Reading a minibinder's interface with uridine phosphorylase

A tyrosine on a helix of Salmonella uridine phosphorylase sits against two helices of a 94-residue minibinder, the starting design in this exercise. Every structure and every change in binding described here is a computed prediction, unconfirmed by measurement.

Target: MQPHIRLNTSMTCAKYALLPGDPGRVDRIARFLDKAKILGQNREFRAACGWYRGVEIVVLSTGIGGPSTAIAIEELRQVGVNTLIRIGSCGALQDSLALGDVIIAHGAVADDGASKTYAPASYPACADPYLTATLIQQAKQMNISAVCGLVRSHDSFYTDREAELDAEWSARGVLGADMETAALMVVGALRGLRTASLLNVVVAHNGCLESSINHYVQQETLCQQGEERQISLALQAIYFDSLQGEQ

Starting binder: SEEEIKEIEELLEKMKEVAEEMKEAEDREELTEEFRELFAEFMDKFKKVFGNQAEKKVLWGIFYINPSFSFSDPEDTEDAVDVLETVLNYYKNQ

Co-folded model of the target and the binder:
């Protein structure tokens, strides 16, 4: 029994994990699975399991930030998971990204403390290239609005430097910001795991003044649509990835 | 301006009242629409007074923290009011 996620190998045999941050999203993701079962919750770590097109999947919430995410990854590895896809949220850093758009993160700026604890700052936070390519291909076939690029993971909403940091990373082409993707990629790589991150845009970079009120009124619906897109995309990518392993 | 801040504070108090009523309501549909409209009006005025970074702190505190946020959920609207009040107090004391 893993001490934080409260899972063991008798509860699931899944090799694939879906990693939302929020416990409530575990239940919503589980609705997309066959024979879905809630496995329990301990603190921020809520788990479900089920099947998608014959592939067994565990869903586990990571909580907020690198420390909680690192615990989730380490303990999921101990129960046999080797491939992990984050189902997360982000703020956009480019004006071309709208609410509900999906970012496929192939790499991350590791501005979080957990990543820096595990490896030197120069260690690249990179997703698995084959899993990322599968996600890109499936997004195209499903007609999902998705952009592949870099994100930034950080530790603070409330820094006085927020405007400066947003501008700095936006100017360098970074697509969005979250708090967990870099830790997933760094810890995953150090443990020989395959990782990817899908981020739903839930905060626009700079809204159009004319459409600001419409964004606030439509916020809930647009973000829910983006979440459904990321879940469907991740599940299709897992299915096709599982077929590649058979060949 | 002081008057604009007072308007924002009045919207917040109305939102607190609606969120409290939602806890006891048998049918929340009308209250949900009222809260959504008050939220949009608050955010529009708040952004005009305190700027884009203040707006982003609110949106991060509500929608990033709770990506399942629903205007029809009384716990979510109560949490949103708490975020709005916290961020408003931070910026009006700058």
């Amino acid at each position: 029994m893993q001490p934080h996620i409260r899972l063991n190998t008798s509860m699931t045999c899944a090799k694939y994990a879906l990693l939302p941050g929020d416990p409530g999203r575990v239940d919503r993701i589980a609705r997309f699975l066959d024979k879905a079962k809630i496995l329990g919750q301990n603190r921020e770590f809520r788990a479900a399991c089920g099947w998608y097109r014959g592939v067994e999947i565990v869903v586990l919430s990571t909580g907020i930030g690198g420390p909680s995410t690192a615990i989730a990854i380490e303990e999921l590895r101990q129960v046999g998971v080797n491939t992990l896809i984050r189902i997360g949220s982000c703020g956009a850093l480019q004006d071309s990204l709208a609410l509900g758009d999906v970012i496929i993160a192939h790499g991350a700026v590791a501005d979080d403390g957990a990543s820096k604890t595990y490896a030197p700052a120069s260690y690249p936070a990179c997703a698995d290239p084959y899993l990322t390519a599968t996600l890109i291909q499936q997004a195209k076939q499903m007609n999902i609005s998705a952009v592949c690029g870099l994100v930034r993971s950080h530790d603070s909403f409330y820094t006085d430097r927020e405007a400066e940091l947003d501008a700095e990373w936006s100017a360098r082409g970074v697509l969005g910001a979250d708090m967990e993707t870099a830790a997933l990629m760094v810890v995953g790589a150090l443990r020989g795991l395959r990782t990817a991150s899908l981020l739903n845009v839930v905060v626009a970079h700079n809204g159009c003044l004319e459409s600001s009120i419409n964004h606030y009124v439509q916020q809930e619906t647009l973000c829910q649509q983006g979440e459904e897109r990321q879940i469907s995309l991740a599940l299709q990518a897992i299915y096709f990835d599982s077929l590649q392993g058979e060949q | 301006s002081e008057e604009e801040i007072k308007e924002i504070e009045e919207l917040l108090e109305k939102m607190k009242e609606v969120a409290e009523e939602m806890k006891e309501a048998e049918d929340r549909e009308e209250l949900t629409e009222e809260f959504r409209e008050l939220f949009a009006e608050f955010m529009d005025k708040f952004k005009k007074v305190f700027g884009n970074q203040a707006e982003k702190k609110v949106l991060w505190g509500i929608f990033y923290i709770n990506p399942s946020f629903s205007f029809s959920d009384p716990e979510d609207t109560e949490d949103a009011v708490d975020v709005l009040e916290t961020v408003l107090n931070y910026y009006k004391n700058q």

That tyrosine is the target's Y216, met by binder F39 and M43 from helix 2 and E55 from helix 3. Further along helix 3, binder W60 and Y64 lie against target strands and loops, and the binder loop that follows reaches target R25, R28 and E220. Each mutation is in the binder, and each mutant is built on and compared with the incumbent, the best design so far.

1. Problem: Where does the E55Y, K56L, S68F mutant stand against the incumbent in predicted binding? Solution: Behind it. In helix 3, E55 hydrogen-bonds to target Y216 and K56 forms a salt bridge with target D166, while loop residue S68 hydrogen-bonds to target R28. Trading these polar groups for greasier ones may cost those bonds, but the mutant has no reliable pose to check.

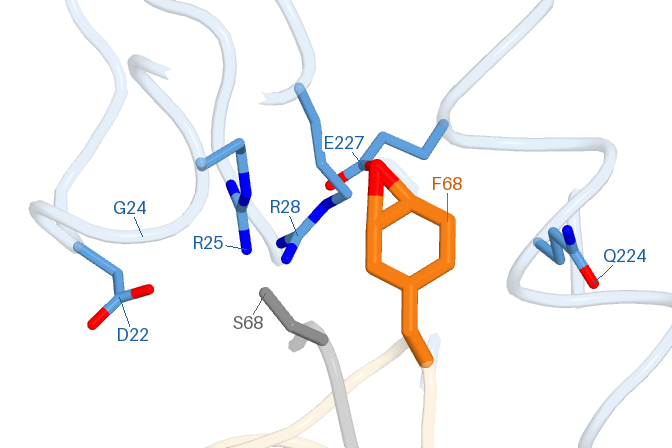
S68F near target R25, R28 and Q224, with the old side chain gray, the new one orange and the target's residues blue. The close-ups each come from a single predicted structure, whose polar contacts are dashed; some don't hold up in repeat predictions, and the text doesn't count them.

2. Problem: Is the F39A, K47S, F71W mutant predicted to bind more strongly or more weakly than the incumbent? Solution: More weakly. In helix 2, F39 rests on target Y216 and K47 grazes it, while loop residue F71 lies against target E220. Shrinking the first two plausibly uncovers the tyrosine, though the placement is too uncertain to single out a cause.

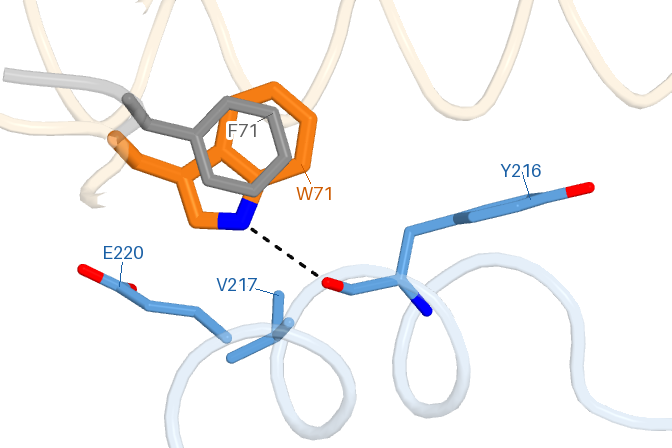
F71W beside target Y216, V217 and E220.

3. Problem: Would dropping F63Q from the panel mean missing a better predicted binder? Solution: No, computed binding declines. F63, in helix 3, leans on target Q219. The mutant cannot be placed with confidence, but this lone mutation suggests that a flexible amide is a poor substitute for a broad aromatic face.

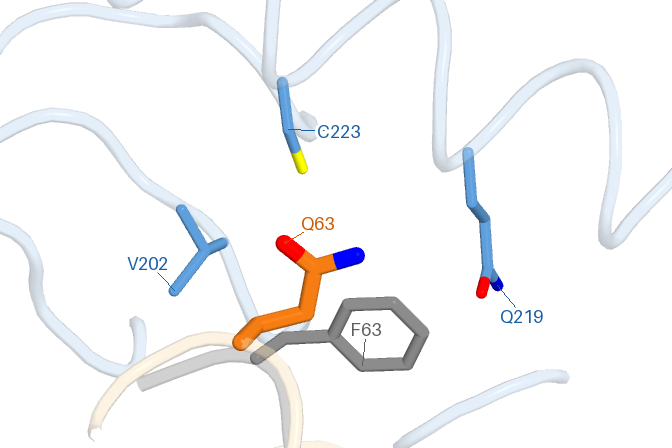
F63Q among target V202, Q219 and C223.

4. Problem: What verdict describes the predicted binding consequence of Y64F, S68D and F71L together? Solution: Decline. Y64, in helix 3, nestles against target S89, C90, F157 and V202 and hydrogen-bonds to target E180. Phenylalanine lacks the hydroxyl for such a bond. However, the loop contacts with target R28 and E220 are also at stake, and no dependable pose separates the effects.

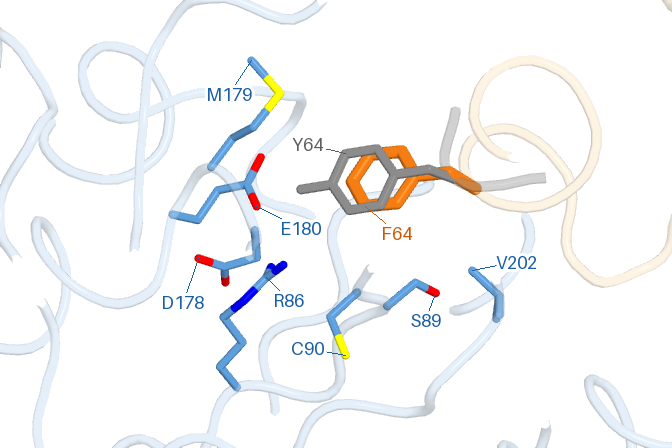
Y64F with target R86, S89, M179 and E180.

5. Problem: Is the predicted effect of K47W, F63L and F71H on affinity positive, negative or null? Solution: Strongly negative. The mutant adds bulk near target Y216, removes the ring against target Q219 and puts a more polar ring by target E220. Any of these could hurt, and the new contacts cannot be resolved.

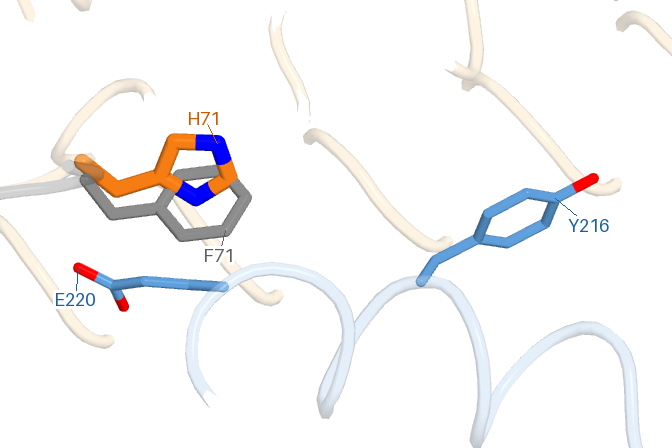
F71H near target Y216 and E220, with the mutant laid onto the earlier design's pose.

6. Problem: How does the E55Q, F63Y mutant compare with the incumbent in modelled binding? Solution: It is ahead and becomes the incumbent. Position 55 leaves target Y216, and its neutral amide hydrogen-bonds to the backbone of target C208. Y63 keeps the contact with target Q219 and adds V202. In helix 2, binder R36 and E37 gain target I213, and the A40 backbone bonds to target S211. The fit seems to improve broadly, though neither mutation can claim sole credit.

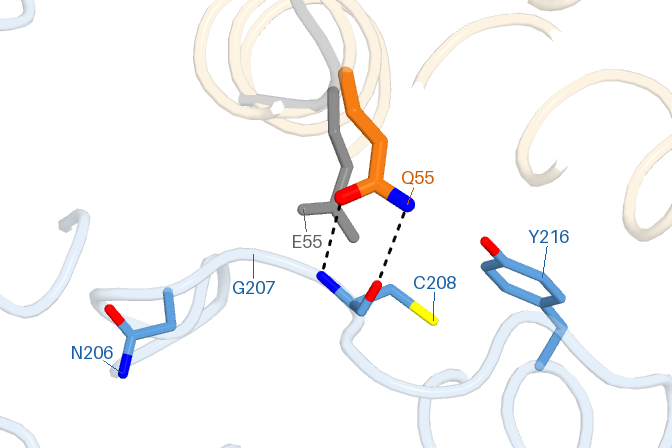
E55Q beside target N206, G207, C208 and Y216.

7. Problem: Which better describes the I65D mutant, a stronger predicted binder or a weaker one? Solution: A stronger one, so D65 is carried forward. In the loop, I65 only brushes target D22, R25 and I64, whereas aspartate settles against D22 and I64. Its like charge beside D22 should be unfavorable, so the local contacts do not explain the gain. New backbone hydrogen bonds from binder D44 to target S211 and binder Y64 to target R25 may contribute.

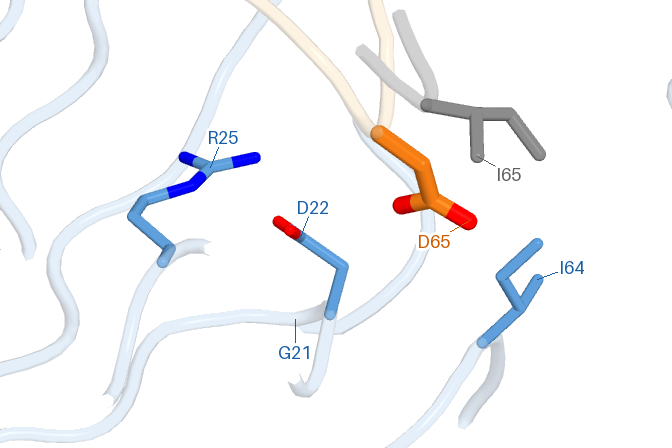
I65D among target G21, D22, R25 and I64.

8. Problem: If the D44F, N52L mutant leaves the panel, is a better predicted binder lost? Solution: No, modelled binding falls. In helix 3, L52 rests on target N206, which asparagine hardly reaches. In helix 2, F44 lies on target S211, but the backbone hydrogen bonds from binder positions 40 and 44 to that serine disappear. The bulky ring may disturb the helix's close approach.

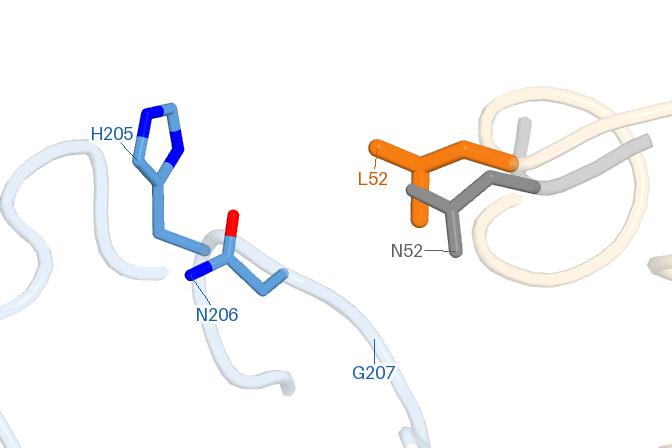
N52L next to target H205, N206 and G207.

9. Problem: What change in binding is predicted for F39L with T86F? Solution: None, to a close approximation, so the incumbent stays. L39 still covers target Y216, and F86, in helix 4, leans on target Y158, which threonine only skims. Binder R36 loses its salt bridge to target E220, and the backbone bonds to target S211 go too. Gains and losses may cancel.

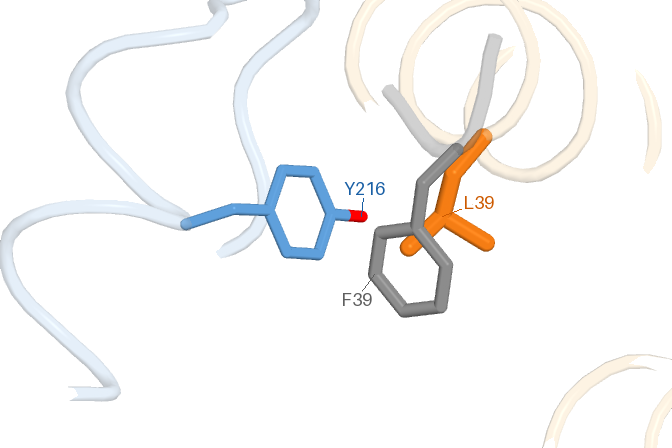
F39L against target Y216.

10. Problem: Do Q53E and S68G together have a positive, negative or null effect on computed affinity? Solution: Roughly null, and neither is kept. E53, in helix 3, still touches target A163 but brings a like charge near target D166. G68 gives up serine's hydrogen bonds to target R28 and Q224. Those bonds appear dispensable here.

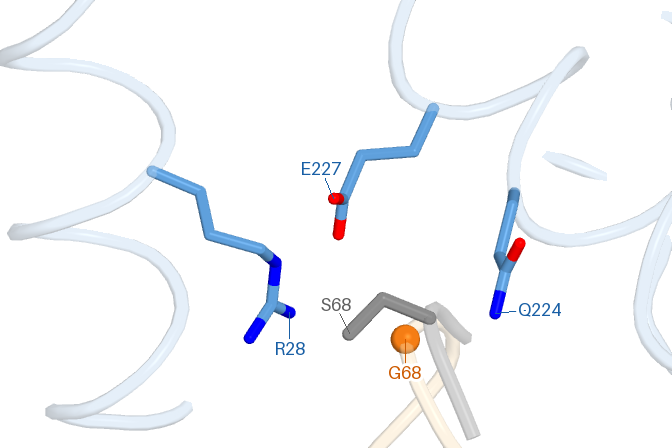
S68G near target R28, Q224 and E227.

11. Problem: Where do the predictions place L59Y relative to the incumbent? Solution: Behind it. L59, in helix 3, rests on target V203, and tyrosine extends to target C208, Y216 and Q219 as well. Yet binder A40 loses its hold on target S211 and S212. The larger ring may wedge helix 2 out of position, so touching more of the target need not help.

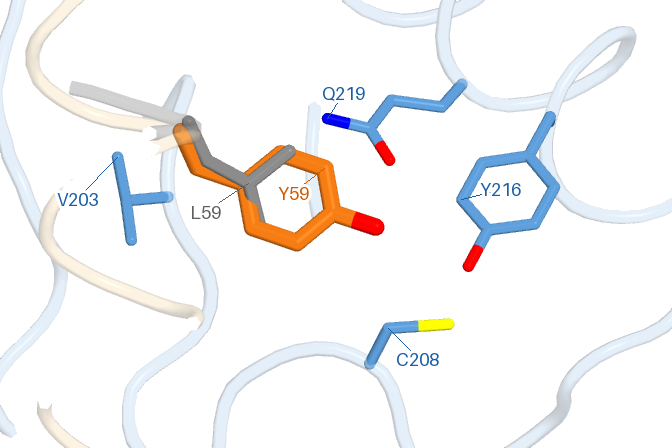
L59Y among target V203, C208, Y216 and Q219.

12. Problem: Is Y63L expected to make a stronger binder or a weaker one? Solution: A weaker one. Leucine keeps target V202 and touches Y216, but gives up Q219 and C223, and helix 2 loses its backbone bonds to target S211. Together with F63Q, this suggests that the position needs an aromatic ring's reach and flat surface, beyond mere hydrophobicity.

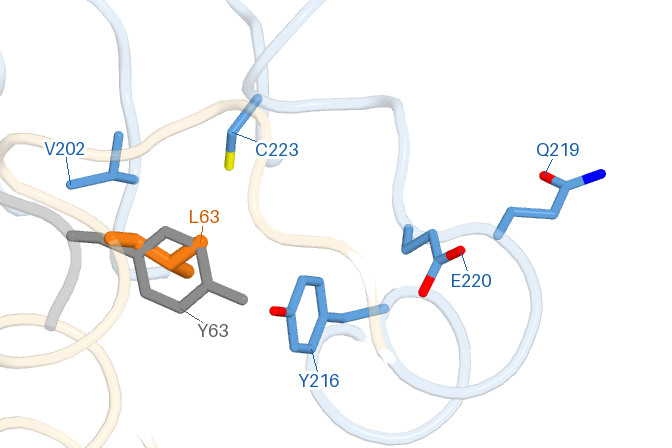
Y63L among target V202, Y216, Q219 and C223.

13. Problem: Would setting aside the Q55A, W60F mutant sacrifice a better predicted binder? Solution: No, computed binding drops sharply. A55 cannot make glutamine's hydrogen bond to target C208 and has no lasting target contact. F60 retains target G91, F157 and V203 but loses A177, and binder R36 lets go of target I213 and V217. Both smaller side chains probably loosen helix 3, in unknown shares.

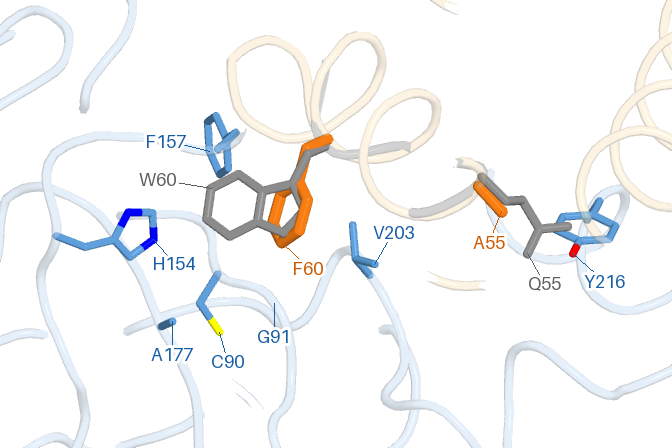
W60F and Q55A with target G91, F157, A177, V203 and Y216.

14. Problem: Which word sums up the modelled change in binding for S68R? Solution: None, or nearly so, and serine stays. Arginine forms a salt bridge with target E227, but it replaces serine's hydrogen bond to target R28 with a close like charge. Attraction and repulsion may offset each other on this patch of mixed charge.

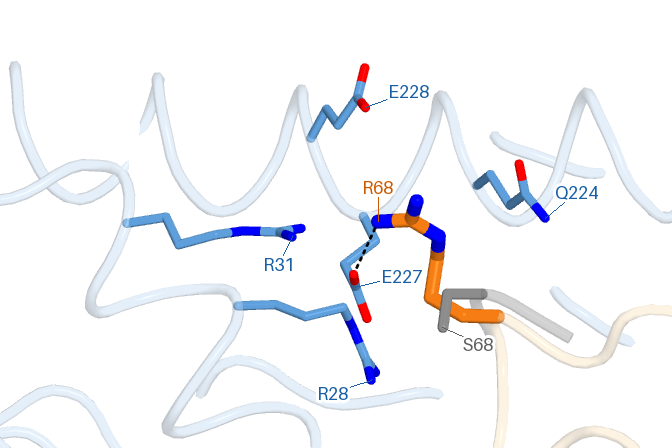
S68R among target R28, R31, Q224 and E227.

15. Problem: Is the expected effect of N52L, F71M and T86F on affinity positive, negative or null? Solution: Positive, and all three enter the incumbent. L52 and F86 turn glancing approaches into packing on target N206 and Y158. Flexible M71 preserves phenylalanine's contact with target Y216 and its backbone bond to E220. Added nonpolar surface may explain the gain, but L52 and F86 each appeared earlier in mutants that did not advance, and none of the three is tested alone.

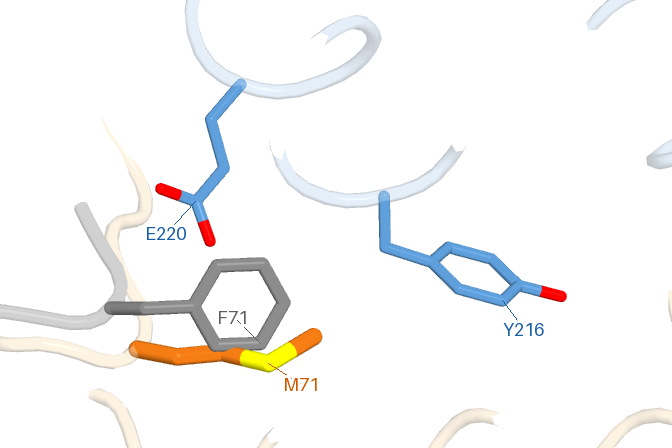
F71M beside target Y216 and E220.

16. Problem: How does the K56Q, D65P mutant stand against the incumbent in computed binding? Solution: Far behind. Q56 hydrogen-bonds to the backbone of target A204 and H205, but lacks lysine's salt bridge to D166 and its packing on V203. P65 scarcely reaches target D22 and I64, and may constrain the binder's loop. Either change could account for the large drop.

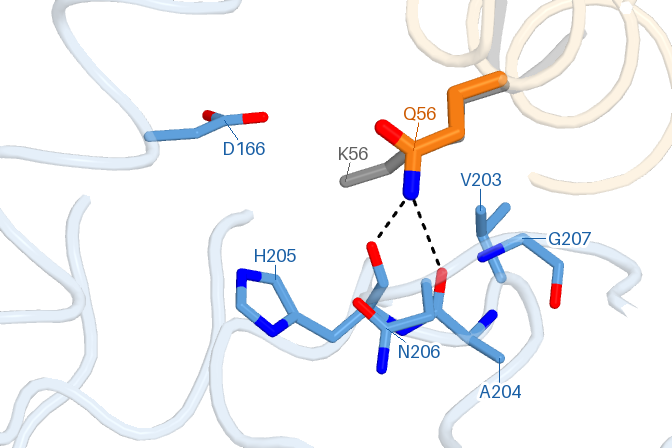
K56Q near target D166, V203, A204 and H205.

17. Problem: Is the E33R, L52E, L59A mutant a stronger or a weaker predicted binder? Solution: A weaker one. In helix 2, R33 loses even glutamate's faint touch on target I213. E52 and A59 still meet target N206 and V203, but with less nonpolar surface. Binder K56 loses target V203, and binder Y63 loses target C223, which suggests a looser seat for helix 3.

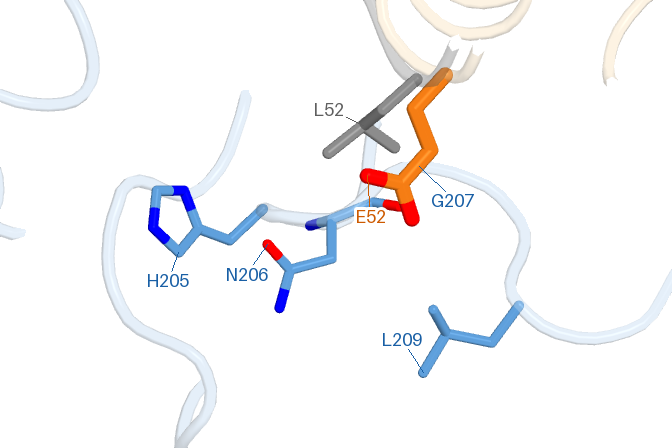
L52E beside target H205, N206, G207 and L209.

The overall best is the mutant from trial 15, carrying N52L, E55Q, F63Y, I65D, F71M and T86F. It is predicted to bind far better than the start, and its interface is modelled with confidence.

Final binder: SEEEIKEIEELLEKMKEVAEEMKEAEDREELTEEFRELFAEFMDKFKKVFGLQAQKKVLWGIYYDNPSFSMSDPEDTEDAVDVLEFVLNYYKNQ

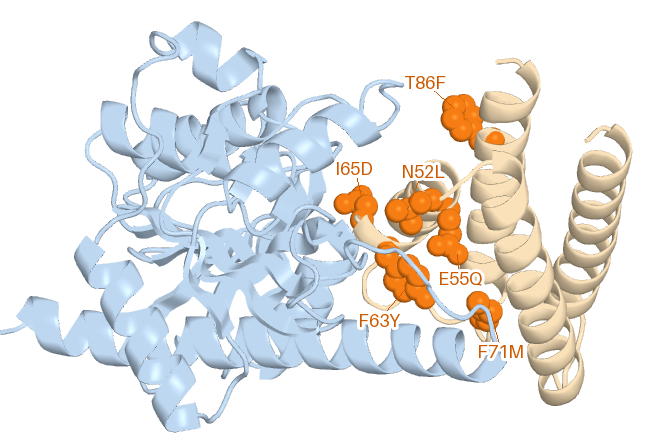
The final complex, with the target pale blue, the binder pale orange and the side chains that differ from the start as orange spheres.

For this target, the predictions favor an aromatic core on binder helix 3. W60 lies against target C90, G91, F157, M179 and V203, Y63 spans target V202, Q219 and C223, and Y64 hydrogen-bonds to target R86 and E180. Around that core they favor a medium-sized hydrophobic residue at binder 59, a neutral amide at 55 for the backbone of target C208, and a positive charge at 56 for target D166. The evidence is most direct for binder positions 59 and 63, and for aspartate over isoleucine at 65, which were each changed alone.

The favored design also covers target Y216 with nonpolar residues at binder 39, 43 and 71, keeps helix 2 close to target S211, and offers hydrophobic side chains at 52 and 86 to target N206 and Y158. Binder position 68 tolerates glycine or arginine. The predictions argue against tyrosine at binder 59 and against leucine or glutamine at 63. More tentatively, because these changes came in combination, they discourage bulk at 44, shrinking 55, 59 or 60, neutralizing 56, removing the hydroxyl at 64 and placing proline at 65.